The target is an archaeal acylphosphatase.

Target sequence: MPAVKITVHGIVQGVGYRALVAEIAKQFGIKGYIENMPDGSVEILAIGKKSKIEEFLKLINVDTKHGPQVHKIDSHAEEETDSYDTFEIS

Starting nanobody, numbered sequentially along the chain: QVQLQESGGGLVQAGGSLRLSCTYSGQTSNIVLLGWFRQAPGKERETVATINPAGGNIQYADAVKGRFTISRDNAKDTVYLEMNSLKPEDTAVYYCASLARGPTGRMRVNWGQGTQVTVSS

Folding the sequences together gives this model.
């Protein structure tokens, strides 16, 4: 399965963003994980069909005045994998 | 914008039942996900149940499977959470939420104000 490593910058820790992203992933068929990073960003591994990952990238680009606010999303392709059966919050 | 209002919370004994309601209004045709989340004191907000309006796909947290049911009434723009066999660990503030396309093409999360559910032993 195609895999993409994603780094999300913004107001994305402590605002329910990981729970929201995990639910988007499960509802739209994305496997992998989401993790808070020490620098305040969030790291995501997204595993799925390329078209599903492209849709997922749009869905996680959230701009909510008193909640999650994504300022920047960086992504790059990773080696294909089937290491995850679900989407995990770590 | 999507506006959400929860109701139906309260105090109930363990083993009891409650039905939560969430009325949503505004630009509701832009909604791609609706659902219920909860937050207990000192814990992070967690998913309870969600529904994708475009196919009716429903997801439940493992902790509530078989006890809770999410449903929609499209005519009333209302999403429900029927909670049965309630346990003290279900005590939390329950939030209705929507994920919708915003005016810039970016996604917007809208939360209700929350409704308290307290399950006594």
């Amino acid at each position: 399965m195609p895999a993409v490593k994603i780094t999300v910058h913004g107001i994305v820790q402590g605002v329910g963003y990981r729970a929201l992203v995990a639910e988007i992933a499960k509802q739209f068929g994305i496997k992998g994980y989401i993790e808070n990073m020490p620098d305040g960003s969030v790291e995501i591994l997204a595993i799925g069909k390329k078209s599903k990952i492209e849709e997922f990238l749009k869905l996680i680009n959230v701009d909510t005045k008193h909640g999650p606010q994504v300022h920047k999303i960086d992504s790059h392709a990773e080696e294909e994998t089937d290491s995850y059966d679900t989407f995990e919050i770590s | 914008q999507v506006q959400l209002q929860e109701s139906g919370g309260g105090l109930v004994q363990a083993g009891g039942s409650l039905r939560l309601s969430c009325t949503y209004s505004g630009q509701t045709s832009n909604i791609v996900l609706l659902g219920w989340f909860r937050q207990a004191p000192g814990k992070e907000r967690e998913t309870v149940a969600t529904i994708n309006p475009a196919g009716g796909n429903i997801q439940y947290a493992d902790a509530v499977k078989g006890r809770f049911t999410i449903s929609r009434d499209n005519a009333k723009d209302t999403v429900y959470l029927e909670m049965n066999s309630l346990k003290p660990e279900d005590t939390a503030v329950y939030y209705c939420a929507s994920l919708a396309r915003g005016p810039t093409g970016r996604m917007r999360v809208n939360w209700g104000q929350g409704t308290q559910v307290t399950v006594s032993s």

All structures and binding effects described here are computed, and none has been measured.

The first design changes the nanobody's Ile51 to Val, at a CDR2 position that only grazes the target's Gln27. Would it outcompete the parent sequence, meaning the best design so far?

Prediction: Plausibly not; they look evenly matched, and the parent stays. Valine grazes Gln27 just as isoleucine does, so the missing methyl group probably matters little. Elsewhere, the binder's Arg108 gains a hydrogen bond to the backbone of target Asp63, without evident benefit.

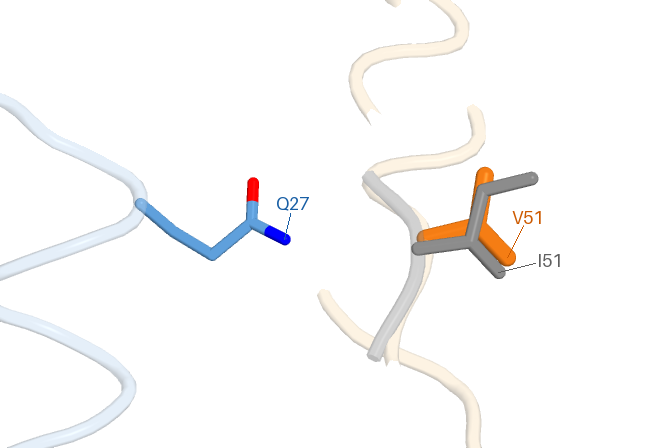
Ile51 to Val beside target Gln27, with the old side chain gray, the new one orange and target residues blue. Throughout, dashed lines are the polar contacts of just the one model drawn; the text follows the consensus of the predictions, so the two can differ.

In CDR3, Met107 rests against the target's Leu59 and Val62 and forms backbone hydrogen bonds with its Asn61 and Asp63, while Arg108 brushes target Asp63 and Thr64. What happens to binding with Met107 to Phe and Arg108 to Lys?

Prediction: Binding decreases. Phe107 lies against target Lys58 and Leu59, losing Val62 and the backbone bond to Asn61. Lys108 forms a salt bridge with Asp63, but the binder's Arg106 loses its own. The rigid ring may displace the loop, though this design cannot separate the two substitutions.

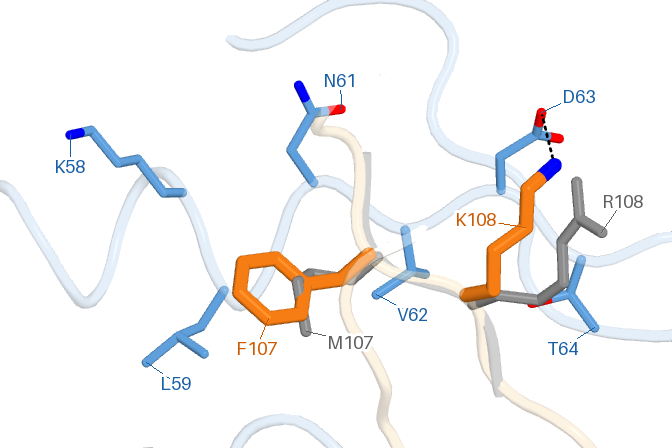
Met107 to Phe and Arg108 to Lys, with target Lys58, Leu59 and Asn61 through Thr64.

Asn52 in CDR2 lightly touches the target's Gln27 and Phe28, and Leu99 in CDR3 sits against its Ile24. Does combining Asn52 to His with Leu99 to Trp leave binding intact?

Prediction: No, it severely impairs binding. The complex cannot be modelled reliably, so there are no new contacts to read. Both replacements are larger and could crowd the interface, but either might be responsible.

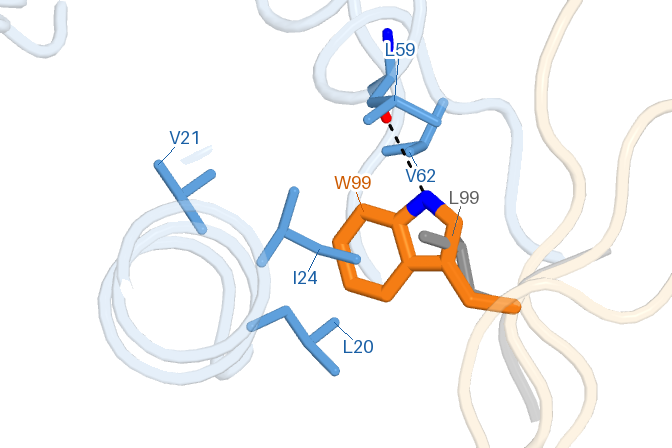
Leu99 to Trp, with target Leu20, Val21, Ile24, Leu59 and Val62.

How does Leu99 to Lys, replacing only the binder's contact with target Ile24, affect affinity?

Prediction: Affinity decreases sharply, and no dependable binding geometry emerges. The target's Ile24 belongs to a hydrophobic patch with Leu20, Leu59 and Val62. A lysine here would probably have to shed water without finding an opposite charge in return.

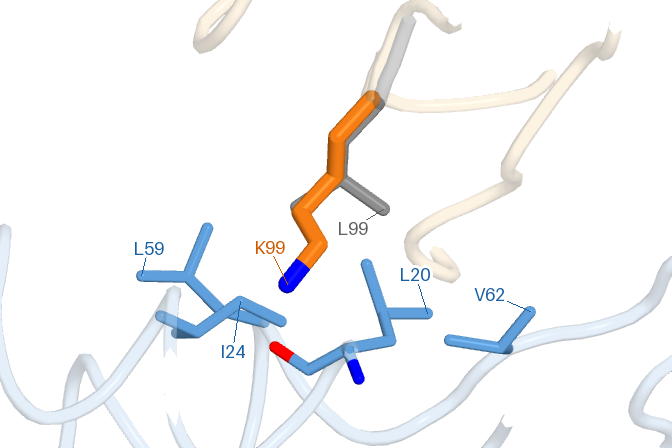
Leu99 to Lys overlaid on the parent's pose, with target Leu20, Ile24, Leu59 and Val62.

What is the consequence for target engagement of Ile51 to Leu, at the binder position that skims target Gln27?

Prediction: Probably no change in engagement, so the parent is kept. Leucine makes the same marginal contact. As with valine, one aliphatic side chain seems able to stand in for another here.

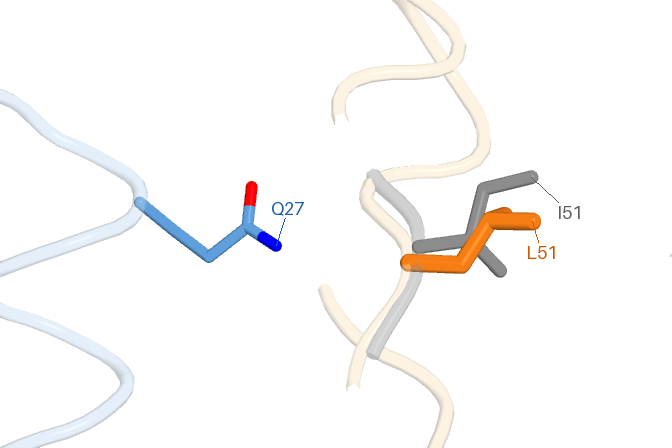
Ile51 to Leu beside target Gln27.

Asn57 in CDR2 hydrogen bonds to the target's Gln27. Arg106 in CDR3 hydrogen bonds to target Asn61 and the backbone of Val70, and forms a salt bridge with Asp63. Would a design with Asn57 to Asp and Arg106 to Gly outcompete the parent sequence?

Prediction: No, plausibly it would lose by a wide margin, and its placement on the target is uncertain. Glycine removes the side chain behind a whole polar network, while aspartate trades a hydrogen bond donor for a negative charge. Either could be costly.

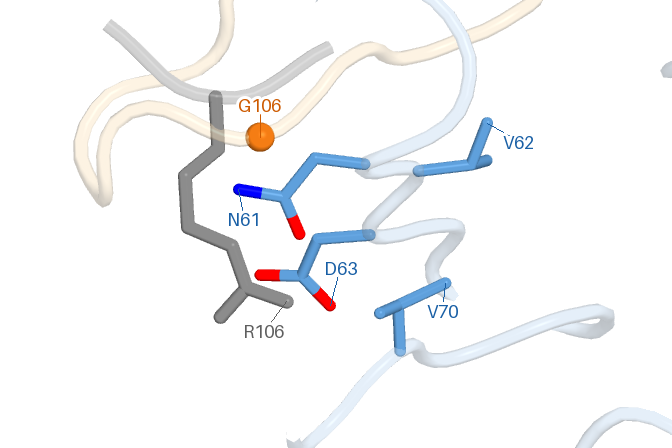
Arg106 to Gly, with target Asn61, Val62, Asp63 and Val70.

Leu33 in CDR1 leans on the target's Gln27. Val109 in CDR3 contacts target Leu20 and Val62 and hydrogen bonds through its backbone to Thr64. If Leu33 to Thr and Val109 to Phe are introduced together, what happens to binding?

Prediction: Binding decreases greatly, with no trustworthy model of the complex. Threonine may be too small and polar, or phenylalanine too bulky for the space beside Leu20; their effects cannot be told apart.

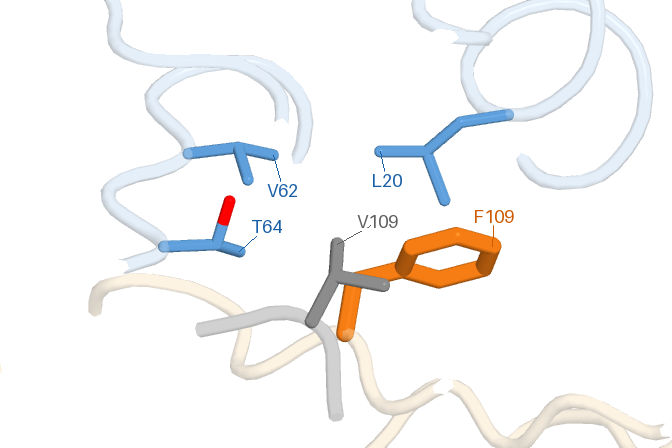
Val109 to Phe, with target Leu20, Val62 and Thr64.

Thr50 in CDR2 hydrogen bonds to the target's Glu23 and Gln27, and Arg106 holds the target loop around Asn61 and Asp63. Does pairing Thr50 to Lys with Arg106 to Thr leave binding intact?

Prediction: No, it badly impairs binding, and the model finds no convincing arrangement. Lysine might seem a good partner for Glu23, but it is much longer than the threonine that fits there. Thr106, meanwhile, is probably too short to replace arginine's bonds. Neither can be blamed alone.

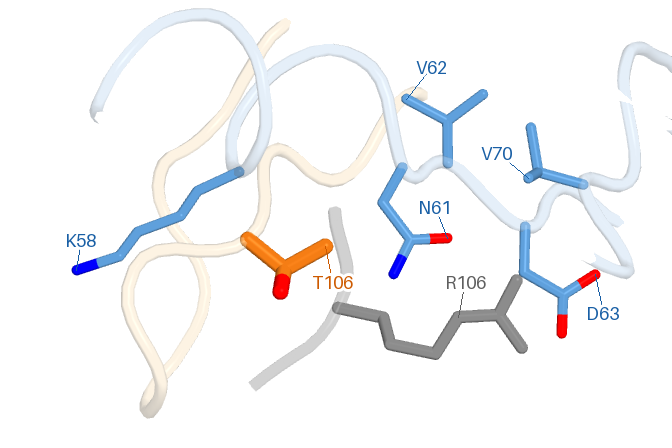
Arg106 to Thr, with target Lys58, Asn61, Val62, Asp63 and Val70.

How does Leu99 to Phe, at the binder's contact with target Ile24, affect affinity?

Prediction: Affinity decreases. The ring reaches the target's Leu20, Leu59 and Val62 as well as Ile24, so the contacts alone do not explain the loss. A flat, rigid ring may fit this patch with more strain than leucine does, even while touching more of it.

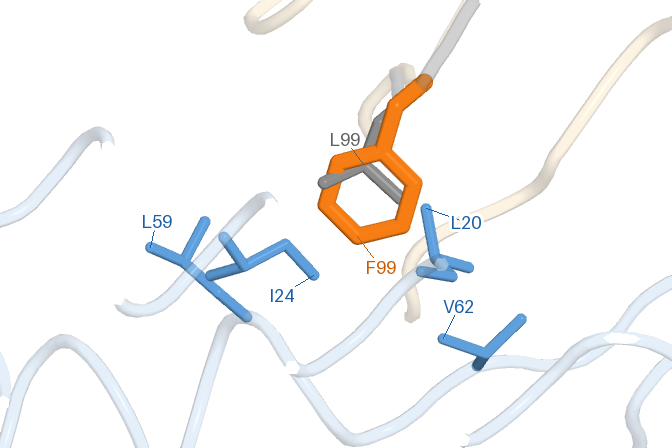
Leu99 to Phe, with target Leu20, Ile24, Leu59 and Val62.

What follows for engagement from Ile51 to Arg, where the binder has only glancing contact with target Gln27?

Prediction: Probably weaker engagement. Arginine still only grazes Gln27, and the neighboring Thr50 loses its backbone hydrogen bond to that residue. Position 51 usually faces a nanobody's core, which could explain why valine and leucine are tolerated while a long, charged side chain is not.

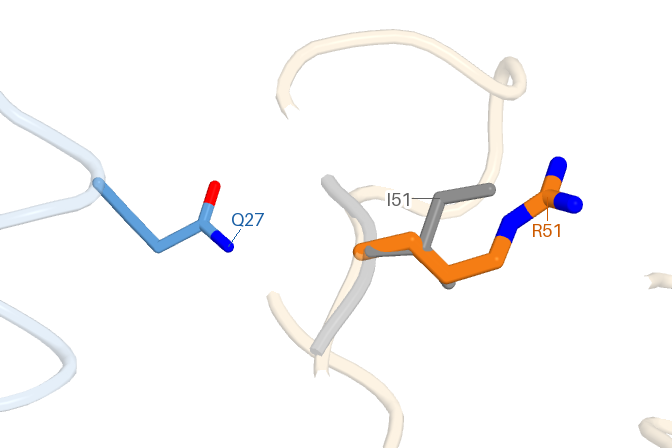
Ile51 to Arg beside target Gln27.

The binder's Arg106 bonds to target Asn61, Asp63 and Val70, and its Met107 covers target Leu59 and Val62. Would Arg106 to Trp with Met107 to Ile outcompete the parent sequence?

Prediction: No, plausibly it would lose heavily, and no reliable complex is obtained. Tryptophan lacks arginine's charge, and isoleucine branches right beside a stretch of backbone that hydrogen bonds to the target. Both changes could disturb how CDR3 docks.

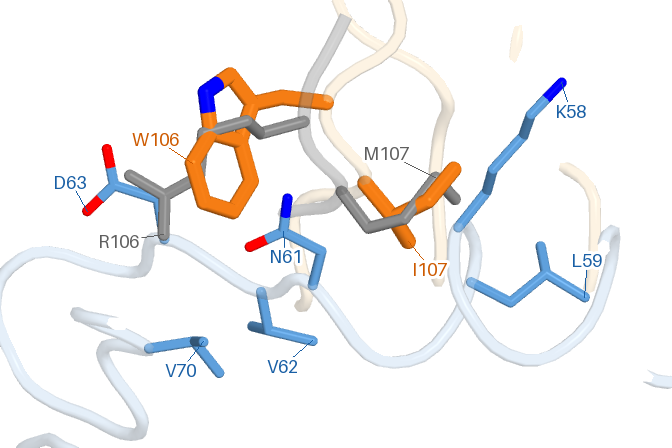
Arg106 to Trp and Met107 to Ile overlaid on the parent's pose, with target Lys58, Leu59, Asn61, Val62, Asp63 and Val70.

What happens to binding if Arg106 to Trp is introduced alone, replacing the same polar contacts but leaving Met107 in place?

Prediction: Binding decreases, though less drastically. Tryptophan still lies against the target's Asn61 and Asp63, but the salt bridge and hydrogen bonds are gone, suggesting that bulk cannot replace them. The comparison also implies that Ile107 adds to the damage in the previous design.

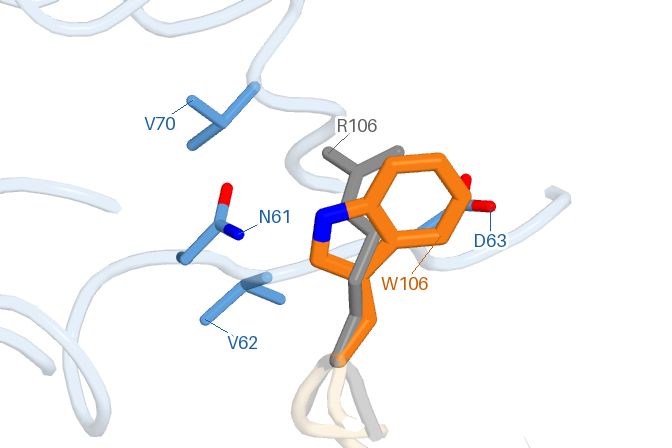
Arg106 to Trp, with target Asn61, Val62, Asp63 and Val70.

The binder's Leu33 meets target Gln27, and its Val109 meets target Leu20, Val62 and Thr64. Does combining Leu33 to Ile with Val109 to Leu leave binding intact?

Prediction: Yes, and it improves it, making this the new parent sequence. Ile33 spreads across the target helix, touching Glu23, Ile24, Gln27 and Phe28. Leu109 keeps Leu20 and the backbone bond to Thr64, and exchanges Val62 for Pro68. The binder's Leu99 picks up Leu20 and Val62, while Thr50 gives up its backbone bond to Gln27. These modest aliphatic changes probably improve the fit, though the credit cannot be divided between them.

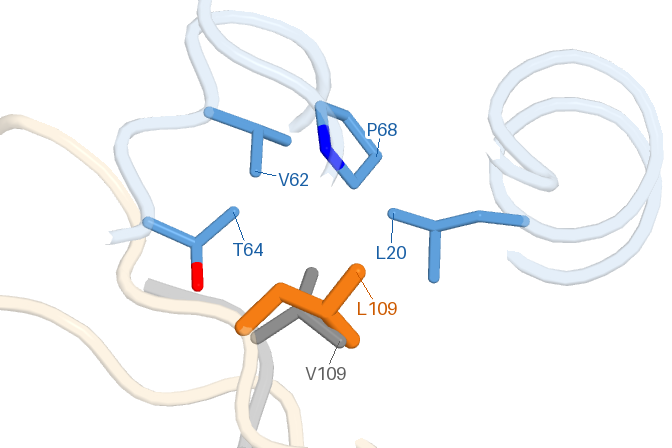
Val109 to Leu, with target Leu20, Val62, Thr64 and Pro68.

In this parent, Met107 still contacts the target's Leu59 and Val62, with backbone bonds to its Asn61 and Asp63. How does Met107 to Ala affect affinity?

Prediction: Affinity increases, and Ala107 joins Ile33 and Leu109 in the parent sequence. Alanine loses Val62 but retains Leu59 and both backbone bonds. The binder's Leu99 shifts from target Leu20 and Val62 to Leu59, and its framework Glu44 reaches target Gly14. The backbone seems to be what matters at 107, and a small side chain may let it settle more easily. That fits the poorer designs containing phenylalanine or isoleucine here.

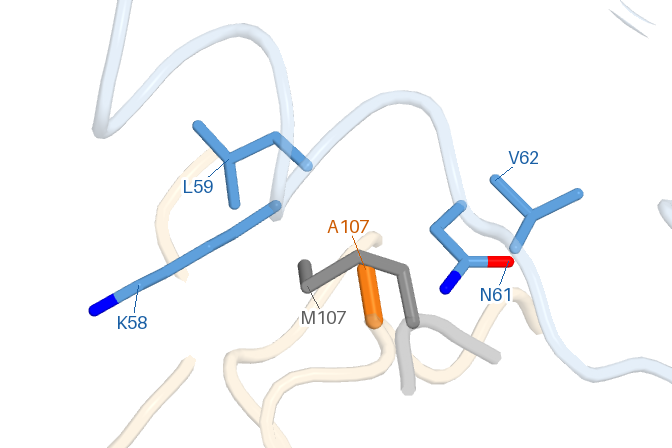
Met107 to Ala, with target Lys58, Leu59, Asn61 and Val62.

The binder's Asn52 makes only faint contact with target Gln27 and Phe28. What is the consequence of Asn52 to Leu for engagement?

Prediction: Probably much weaker engagement. Leucine presses against Gln27, but the binder's Asn57 loses its hydrogen bond to that residue, Ile33 loses target Glu23, and Val32 loses target Phe28. Asparagine may help arrange the neighboring loops, a role that its slight contact with the target would not reveal.

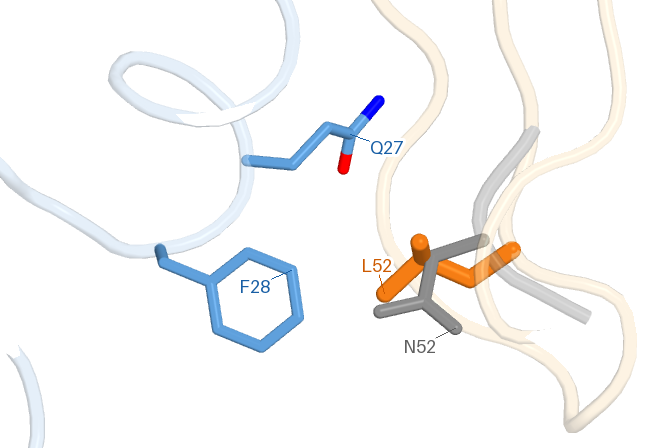
Asn52 to Leu, with target Gln27 and Phe28.

The binder's Leu99 now rests on target Ile24 and Leu59, and its Arg108 brushes target Asp63. Would Leu99 to Met with Arg108 to Lys outcompete the parent sequence?

Prediction: No, plausibly it would lose. Met99 keeps Ile24 but trades Leu59 for Leu20, while Lys108 hardly meets Asp63. Hydrogen bonds rearrange: the binder's Asn52 gains one to target Gln27, Thr50 loses its own, and Thr47 loses one to the backbone of target Ala19. Flexible methionine may seat the binder differently, but this pair does not isolate it.

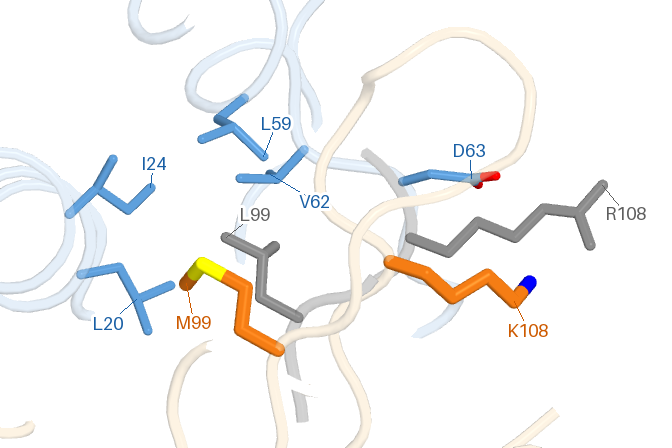
Leu99 to Met and Arg108 to Lys, with target Leu20, Ile24, Leu59, Val62 and Asp63.

The binder's Ile33 lies across target Glu23, Ile24 and Gln27. If Ile33 to Ala is introduced, what happens to binding?

Prediction: Binding decreases steeply. Alanine scarcely reaches Glu23 and Gln27, and the nanobody shifts on the target. Some new contacts form, but framework Phe37 leaves target Leu20, and Glu44 loses its salt bridge with target Arg18. A substantial hydrophobic side chain at 33 appears to hold the whole binder in position.

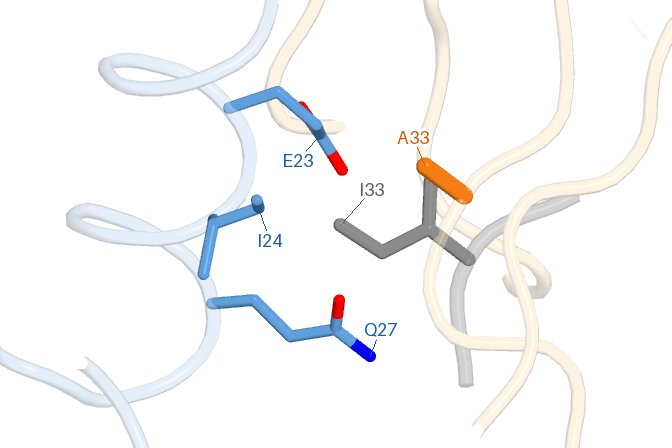
Ile33 to Ala, with target Glu23, Ile24 and Gln27.

The binder's Thr50 sits against target Glu23 and hydrogen bonds to both Glu23 and Gln27. Does Thr50 to Met leave binding intact?

Prediction: No, it impairs binding. Methionine still touches Glu23 but makes neither hydrogen bond, and framework Thr47 loses its contacts with target Ala19 and Glu23. New contacts from the binder's Asn52 and Gln59 do not compensate. This polar spot seems to suit a short side chain with a hydroxyl.

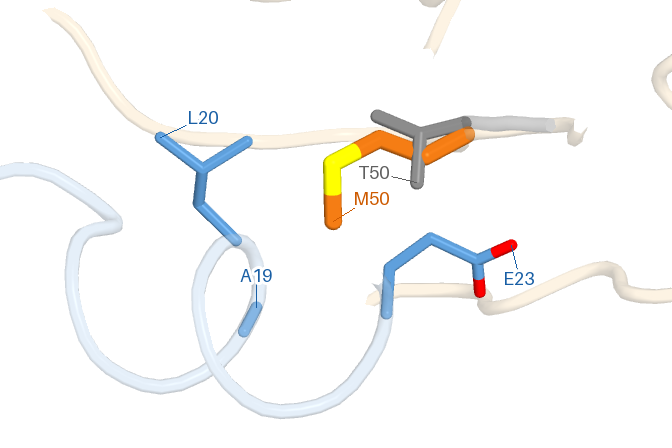
Thr50 to Met, with the parent overlaid on the new pose and target Ala19, Leu20 and Glu23 shown.

How does Arg108 to Lys alone, at the binder position that skims target Asp63, affect affinity?

Prediction: No discernible effect on affinity, and the parent stays. Lysine forms a salt bridge with Asp63, but such a pair may gain little if it is exposed to water. This result points to Met99 as the likely liability in the design that combines the two.

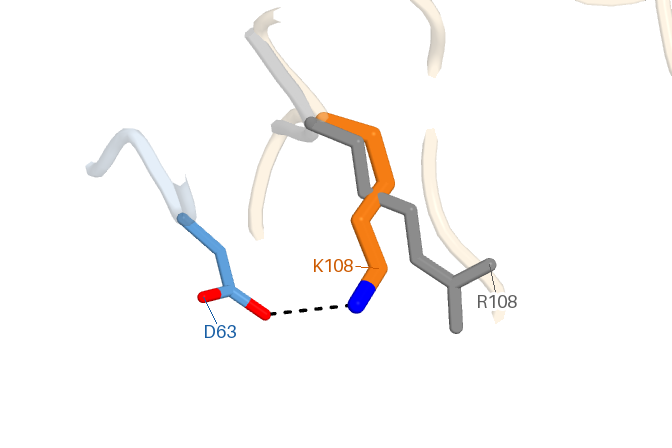
Arg108 to Lys beside target Asp63.

The best design overall carries Leu33 to Ile, Met107 to Ala and Val109 to Leu. It is predicted to bind far better than the starting nanobody, with moderate confidence in the modelled interface.

Final sequence: QVQLQESGGGLVQAGGSLRLSCTYSGQTSNIVILGWFRQAPGKERETVATINPAGGNIQYADAVKGRFTISRDNAKDTVYLEMNSLKPEDTAVYYCASLARGPTGRARLNWGQGTQVTVSS

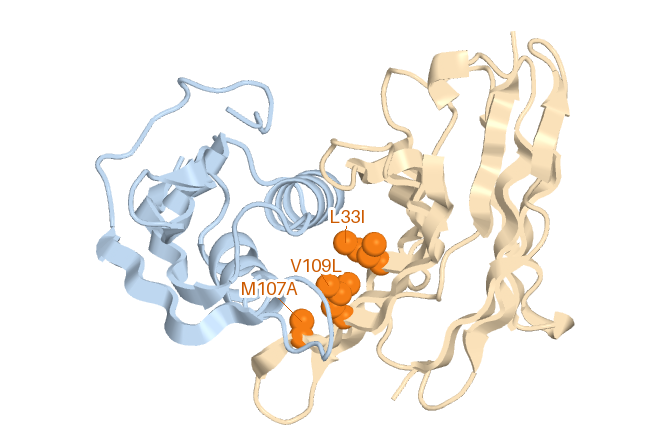
The final complex, with the target pale blue, the binder pale orange and the substituted side chains as orange spheres.

Against this target's helices and adjoining loop, the predictions favor aliphatic side chains of well-matched size: Ile33 across target Glu23, Ile24 and Gln27, Leu99 on target Ile24 and Leu59, and Leu109 by target Leu20 and Pro68. At 107 they favor a small residue whose backbone pairs with target Asn61 and Asp63.

They also favor keeping the binder's polar contacts. Thr50 bonds to target Glu23 and Gln27, and Asn57 to Gln27, apparently supported by Asn52. Arg106 bonds to target Asn61 and the backbone of Val62 and Val70. In the final model, the binder's Glu44 and Arg101 add salt bridges to target Arg18 and Glu55, respectively, though neither is varied here.

Position 51 accepts the aliphatic residues tried, and 108 accepts either arginine or lysine. The predictions argue against charge at 51 or 99, a ring at 99, added bulk at 107, shrinking 33, and hydrophobic replacements at 50, 52 or 106.